Shaping a minibinder for a Clostridium cell division protein

The surface this binder covers is mostly helical, a stretch of aliphatic and aromatic side chains bordered by charged and polar ones. It belongs to a cell division protein from Clostridium, and the sequence here may be just one domain of it. The binder is a three-helix miniprotein of 73 residues.

Target sequence: MRKLENVIEEMIRISENKDFNNELLNIKNSINLTSPELMRMRWNQVHEIMLDYTTTNNEKPQYDWQYEVISIFSTKSIDELKSIFN

Starting binder: MSEEERKRILKLLPLAMIVIGDIGEKYPEVSPEDLEEWLERLVKATFSGGSPKEFIKIARKIRRDLEEILASS

The predicted pose of the binder on its target:
Amino acid sequence: MRKLENVIEEMIRISENKDFNNELLNIKNSINLTSPELMRMRWNQVHEIMLDYTTTNNEKPQYDWQYEVISIFSTKSIDELKSIFN
Amino acid sequence: MSEEERKRILKLLPLAMIVIGDIGEKYPEVSPEDLEEWLERLVKATFSGGSPKEFIKIARKIRRDLEEILASS
């Protein structure tokens, strides 16, 4: 739980997007809940917010290293991923 | 912090959460404690010099650890 809170804090610190930062702050303020069900829900909420941030502020992956990271957990090769996004 | 470093971190940190979040969503047998440890490793790699090489190295090790959990499940 503390590691997710740290990610939220660092994103708020370096991001200039007010709407994104407000969504993260709302989740951070509710993080003191201890239920395992609520912990998984907070993970999912942060995950969705990060996906929205990436698609809004980083349209397509621009660098080979971004494709390499995506490919580590994908069944698709780097070349297949580049074909999808280009 | 330089603007170039800031831009790199803004790409790496959300990517770390996306990767770990995807694992948590897809594999309920992975514990929240493992997800948090893996996220911590990626976050530390993000801030340890801003290099994508270290991030990628840690991500590959996490993938191997995940495969071990799935094989023993």

Every structure and every verdict on binding here comes from computation, not experiment. Mutations are always in the binder, and each mutant is compared with the baseline, the best design so far.

Problem: What happens when Leu15, in the binder's first helix, is changed to Phe?

Solution: Computed binding goes up sharply, and this mutant becomes the baseline. Leu15 touches only the target's Val69, whereas the ring also reaches Pro61, Trp65, Gln66 and Ile70. It probably fills a largely nonpolar hollow that leucine leaves partly empty.

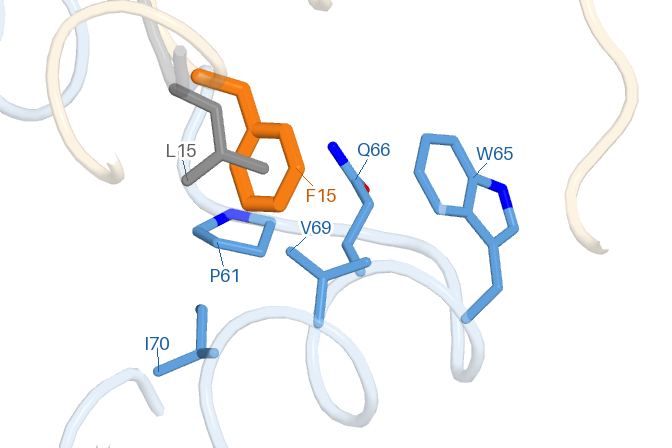
Leu15 to Phe near target Pro61, Trp65, Gln66, Val69 and Ile70, with the old side chain gray, the new one orange and target residues blue. The close-ups each come from a single predicted structure, whose polar contacts are dashed; the text goes by what most predictions agree on, which may be fewer bonds.

Problem: How does Lys11 to Asn, a turn earlier in that helix, fare?

Solution: Predicted affinity holds about level, and the baseline stays. Lys11 rests against target Glu59 and hydrogen bonds to Gln62. Asn instead bonds to target Glu59, Gln66 and the Lys60 backbone. Polar groups must shed water to pair up, which may cancel the benefit.

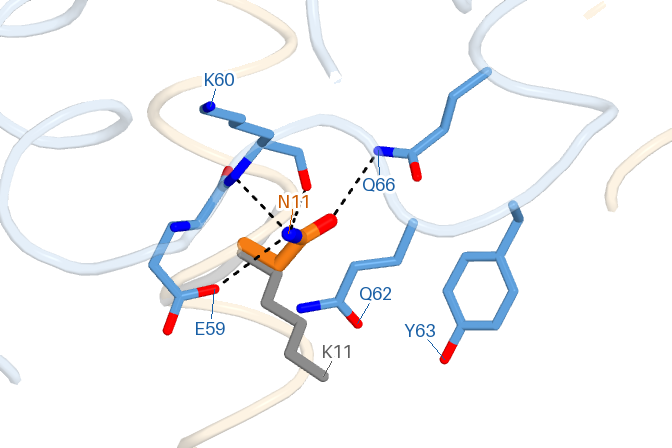
Lys11 to Asn beside target Glu59, Lys60, Gln62 and Gln66.

Problem: What comes of combining Pro32 to Lys and Glu40 to Met in helix 2 with Ile62 to Trp in helix 3?

Solution: The result is a large predicted loss. In the baseline, Pro32 meets target Met39, Glu40 forms a salt bridge with target Lys3, and Ile62 touches target Phe73. The mutant cannot be placed reliably on the target, so its contacts are unknown and no single mutation can be blamed.

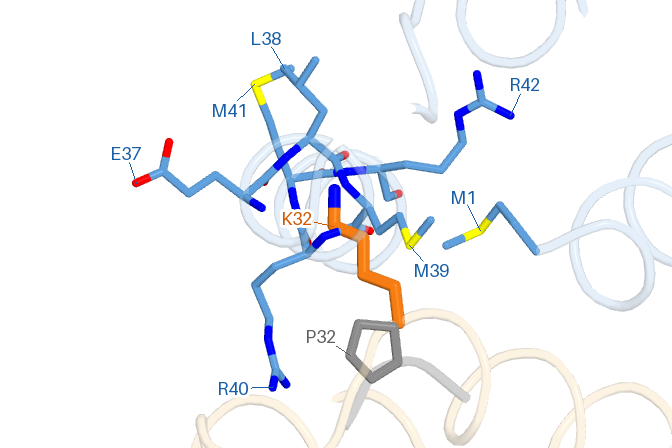
Pro32 to Lys, with the mutant laid onto the earlier design's pose, near target Met39 and Arg40.

Problem: Where does Pro14 to Tyr, in helix 1, leave the design?

Solution: It ranks lower and is set aside. Tyr keeps proline's contacts with target Met11, Met50 and Tyr53 and adds Phe20, but binder Ile9 leaves target Ile14 and binder Lys11 loses its hydrogen bond. Making room for the ring may shift the helix.

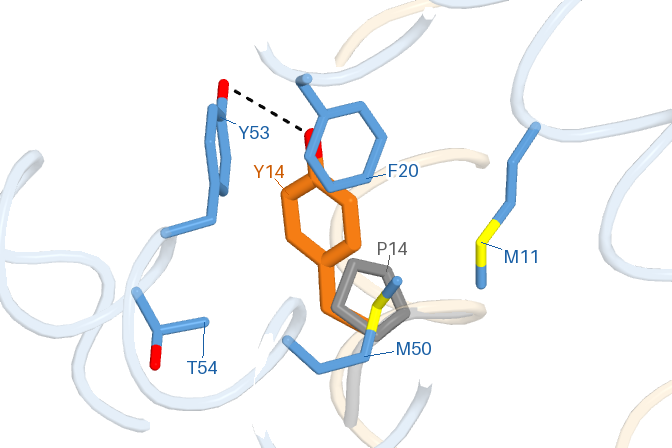
Pro14 to Tyr among target Met11, Phe20, Met50 and Tyr53.

Problem: What about Lys11 to Leu and Met17 to Trp in helix 1, plus Ser31 to Gln in the following loop?

Solution: This is a poorer predicted binder. Trp17 retains methionine's target partners, Leu4, Val7, Trp43, Val46 and Met50, and adds Ile8. Leu11 cannot make lysine's hydrogen bond to target Gln62, while position 31 only grazes target Arg40 either way. Crowding or the lost bond could be responsible, and none of the mutations is kept.

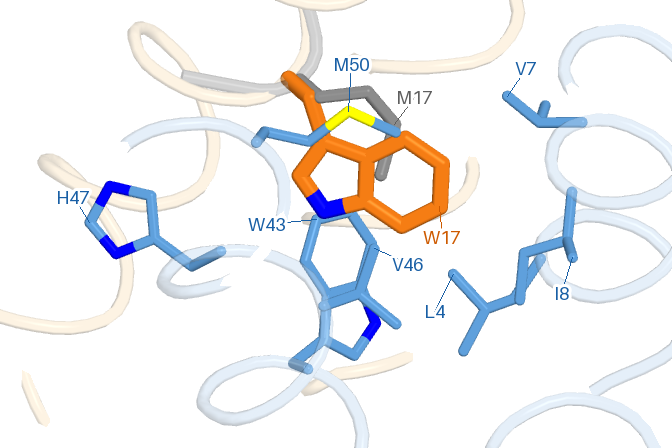
Met17 to Trp amid target Leu4, Val7, Ile8, Trp43, Val46 and Met50.

Problem: What is the effect of shortening Glu25 to Asp, late in helix 1?

Solution: Computed binding is essentially unchanged, so Glu stays. Glu25 hardly reaches target His47, while Asp hydrogen bonds to it. The new bond may be worth little more than the bonds to water it replaces.

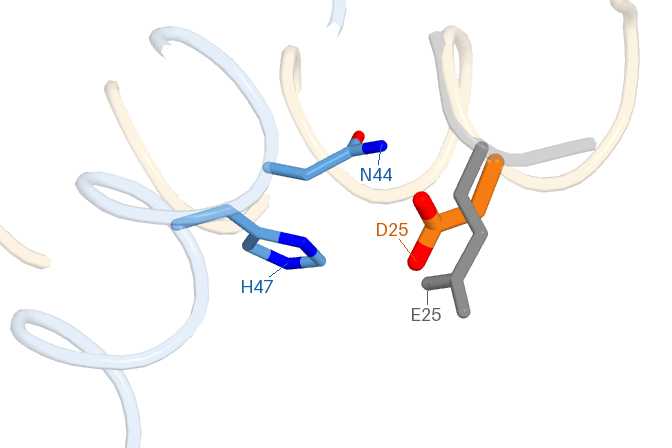
Glu25 to Asp next to target Asn44 and His47.

Problem: How does the design respond to Arg6 to Tyr, early in helix 1?

Solution: Predicted affinity falls steeply. Arg6 forms a salt bridge with target Glu16 and a hydrogen bond to the backbone of target Ile14. Tyr trades these for a hydrogen bond to target Arg13, and contacts further along the binder helix also slip. The long, positive arginine, which stays, seems to help position this end.

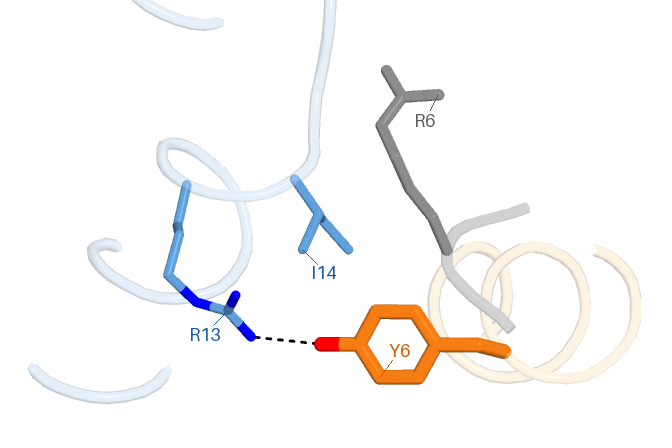
Arg6 to Tyr, with the old binder laid onto the new pose, near target Arg13 and Ile14.

Problem: What follows from trimming Val19 to Ala in helix 1?

Solution: The mutant ranks about the same and is not adopted. Val19 lies against target Val69 and Phe73, and Ala against Phe73 and Ser74. Binder Leu12 meanwhile picks up target Gln66 and Ile70, so small adjustments may offset the missing bulk.

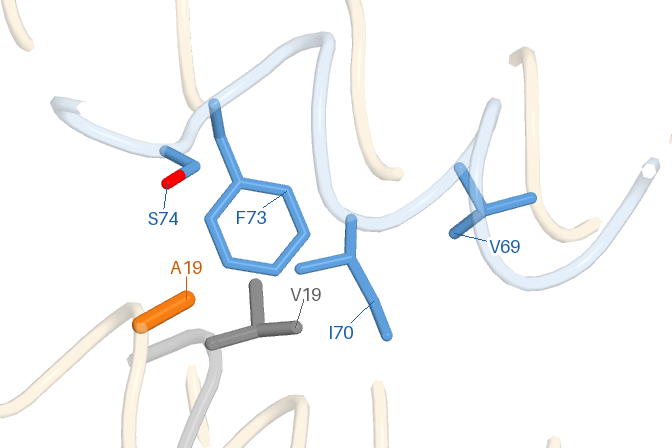
Val19 to Ala beside target Val69, Ile70, Phe73 and Ser74.

Problem: What does Phe15 to Thr do in helix 1?

Solution: Computed binding goes down a long way, and no trustworthy bound arrangement emerges. Small, polar threonine presumably cannot span the space that Phe occupies between target Pro61, Trp65, Val69 and Ile70. Phe15 remains.

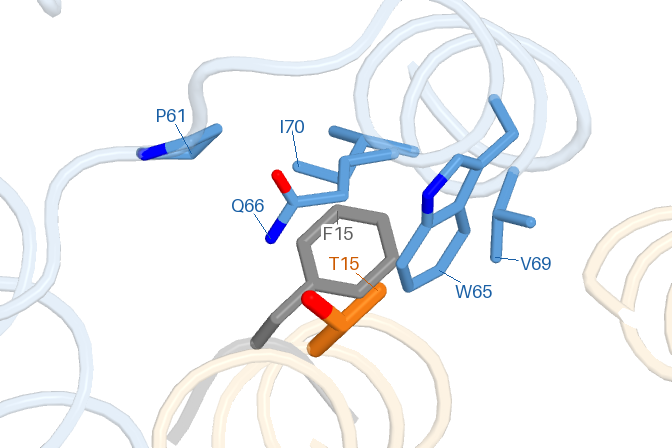
Phe15 to Thr with target Pro61, Trp65, Gln66, Val69 and Ile70.

Problem: How do Arg6 to Ser and Met17 to Gln in helix 1 fare alongside Glu37 to Tyr in helix 2?

Solution: The mutant ranks far lower, with its placement too uncertain to read contacts from. Ser removes the charge that pairs with target Glu16, and Gln brings an amide to a position facing nonpolar target residues. Both are likelier causes than the change at Glu37, which only brushes target Lys3, but their effects cannot be separated here.

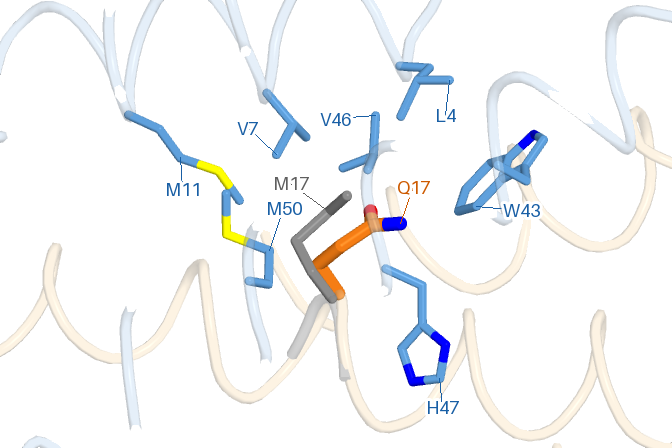
Met17 to Gln among target Leu4, Val7, Trp43, Val46 and Met50.

Problem: And what of Met17 to Lys alone?

Solution: It brings a large predicted loss, with no dependable model of the complex. Met17 nestles among target Leu4, Val7, Trp43, Val46 and Met50. Lysine is similarly long and flexible, but burying its charge there without a partner is probably costly. The baseline keeps Met.

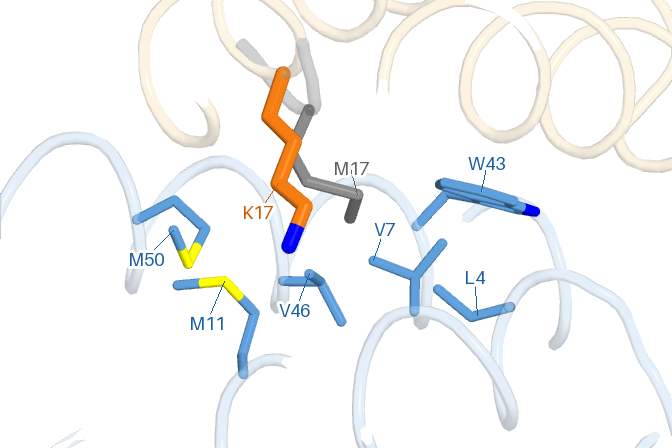
Met17 to Lys surrounded by target Leu4, Val7, Met11, Trp43, Val46 and Met50.

Problem: What happens with Pro14 to Ile in helix 1?

Solution: Predicted affinity rises greatly, making this the new baseline. Ile keeps target Met50 and Tyr53 and exchanges Met11 for Phe20, although binder Arg6 and Lys11 lose hydrogen bonds. Tyr also reaches Phe20, so that contact alone is no explanation. A compact, branched side chain may simply fit better, and replacing proline may also favor the helix.

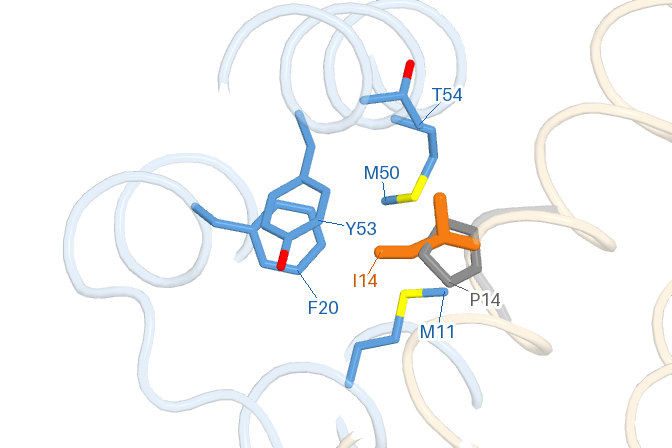
Pro14 to Ile facing target Met11, Phe20, Met50 and Tyr53.

Problem: At the same position, how does Ile14 to Phe compare?

Solution: It makes a much poorer predicted binder, so Ile stays. Phe touches target Phe20, Met50 and Tyr53 as Ile does and adds Met11, while binder Glu33 parts from target Met39. These contacts do not explain so large a drop, though the Tyr result also suggests that rings suit this site poorly.

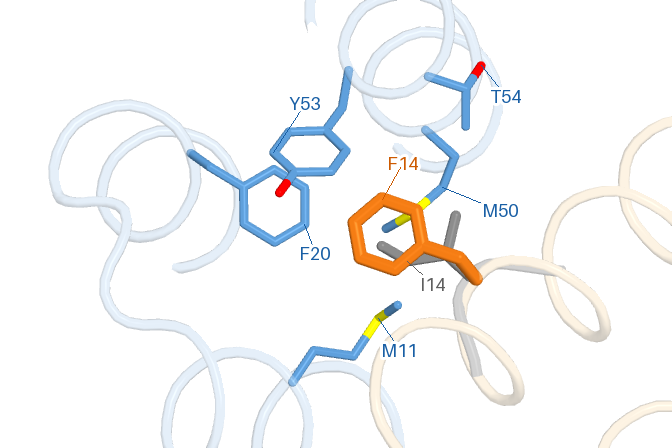
Ile14 to Phe against target Met11, Phe20, Met50 and Tyr53.

Problem: What results from Glu33 to Asp and Glu36 to Asp in helix 2, together with Phe55 to Met in helix 3?

Solution: Computed binding goes up, and all three mutations enter the baseline. Glu33 touches target Met39, and Glu36 bonds to the backbone of target Met1 and Leu4. The shorter aspartates instead form salt bridges with target Arg2, and Asp36 hydrogen bonds to target Trp43. Met55 leans on target Trp65 just as Phe does. The charge pairing is a plausible cause, but no mutation is tested alone.

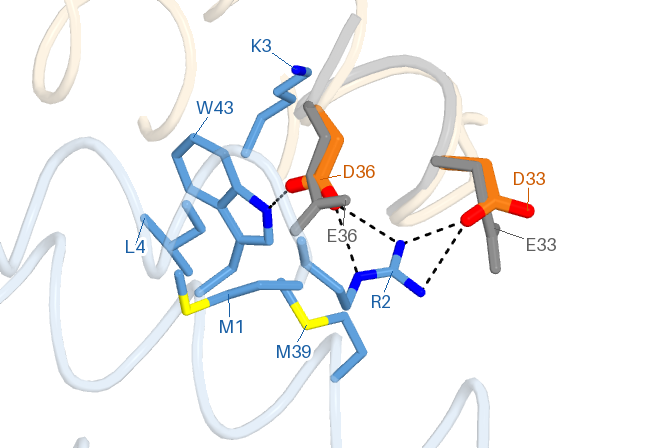
Glu36 to Asp and Glu33 to Asp near target Met1, Arg2, Lys3, Leu4, Met39 and Trp43.

Problem: Where does Glu40 to Tyr, in helix 2, rank?

Solution: It comes out roughly level with the baseline, which stands. Tyr still lies against target Lys3 but gives up glutamate's salt bridge. Either that bridge contributes little, or a ring along the lysine's carbon chain compensates.

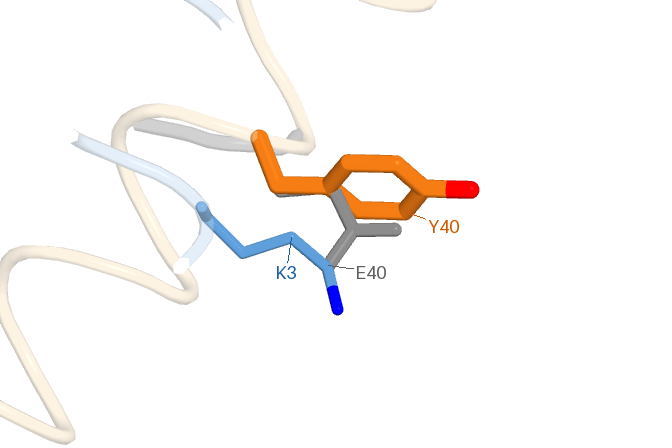
Glu40 to Tyr beside target Lys3.

Problem: What is the outcome of Phe15 to Ser in helix 1?

Solution: Predicted affinity falls heavily, and Phe is retained. Ser hydrogen bonds to target Gln66 but abandons the ring's contacts with Trp65, Val69 and Ile70. As with Thr, a small hydroxyl side chain appears unable to replace broad nonpolar contact.

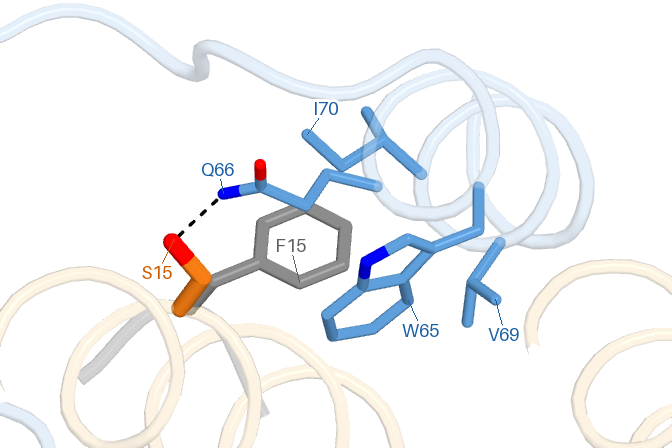
Phe15 to Ser near target Trp65, Gln66, Val69 and Ile70.

Problem: How does Met17 to Leu, in the same helix, turn out?

Solution: Computed binding hardly moves, and Met stays. Leu preserves contact with target Val7, Met11, Val46 and Met50, swapping Leu4 for Trp43. Set beside the Lys result, this suggests that a medium-sized nonpolar side chain matters more than methionine's sulfur.

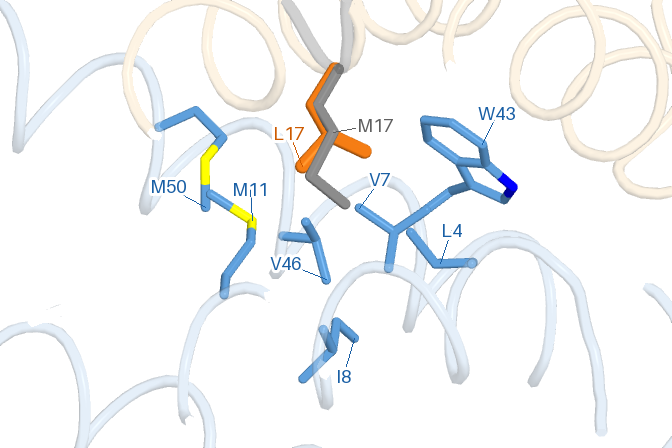
Met17 to Leu amid target Leu4, Val7, Met11, Trp43, Val46 and Met50.

Problem: What does Leu35 to Arg do in helix 2?

Solution: There is no clear predicted gain or loss, so Leu remains. Arg rests on target Trp43 as Leu does and adds a hydrogen bond to Asn44. It also puts positive charge near target Arg40, which loses its bond to the backbone of binder Gly24. These effects may cancel.

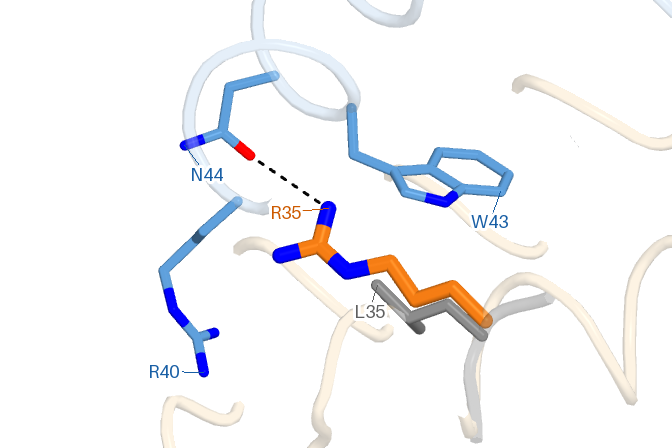
Leu35 to Arg next to target Arg40, Trp43 and Asn44.

Problem: What comes of Phe15 to Tyr and Val19 to Pro in helix 1, with Arg60 to Glu in helix 3?

Solution: The mutant ranks far lower and is dropped. Tyr15 leaves the patch around target Trp65 and Val69 and bonds to the backbone of target Glu59 and Lys60. Pro19 keeps target Phe73 and trades Val69 for Ile70, but may distort its own helix. Glu60 forfeits arginine's salt bridge with target Glu68. Any of these could contribute.

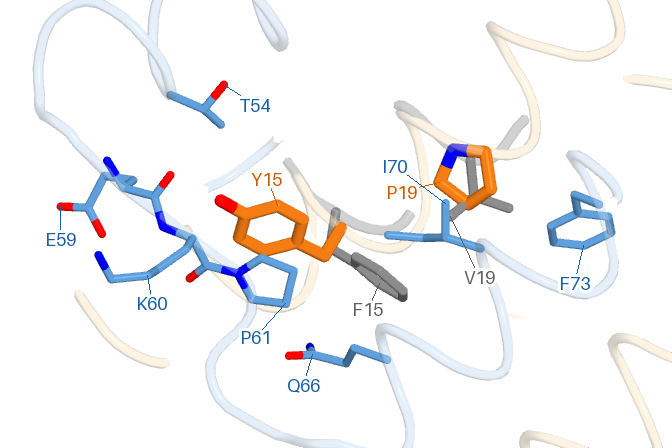
Phe15 to Tyr and Val19 to Pro with target Thr54, Glu59, Lys60, Pro61, Ile70 and Phe73.

The best design overall carries Pro14 to Ile, Leu15 to Phe, Glu33 to Asp, Glu36 to Asp and Phe55 to Met. It is a far better predicted binder than the start, and its interface is modelled with confidence.

Final binder: MSEEERKRILKLLIFAMIVIGDIGEKYPEVSPDDLDEWLERLVKATFSGGSPKEMIKIARKIRRDLEEILASS

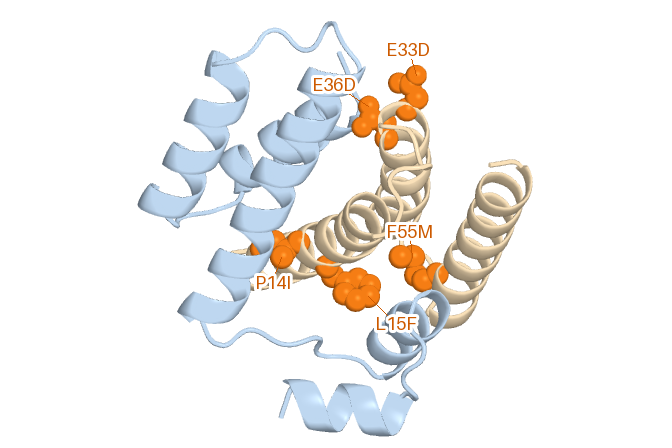
The whole final complex, with the target pale blue, the binder pale orange and side chains that differ from the start as orange spheres.

For this target, the predictions favor a nonpolar center on binder helix 1 with carefully matched shapes. Position 14 does best with branched Ile against target Phe20, Met50 and Tyr53. Position 15 favors Phe against target Trp65, Val69 and Ile70, and position 17 takes Met or Leu among target Val7, Met11, Val46 and Met50.

Around that center, the predictions favor complementary charges: binder Arg6 opposite target Glu16 and, on evidence only from combined mutations, binder Asp33 and Asp36 by target Arg2 and binder Arg60 by target Glu68. New hydrogen bonds from positions 11, 25 and 35 bring no clear predicted gain. The changes to avoid, by these predictions, are aromatic rings at 14, small polar side chains at 15, a buried charge at 17 and the loss of arginine at 6.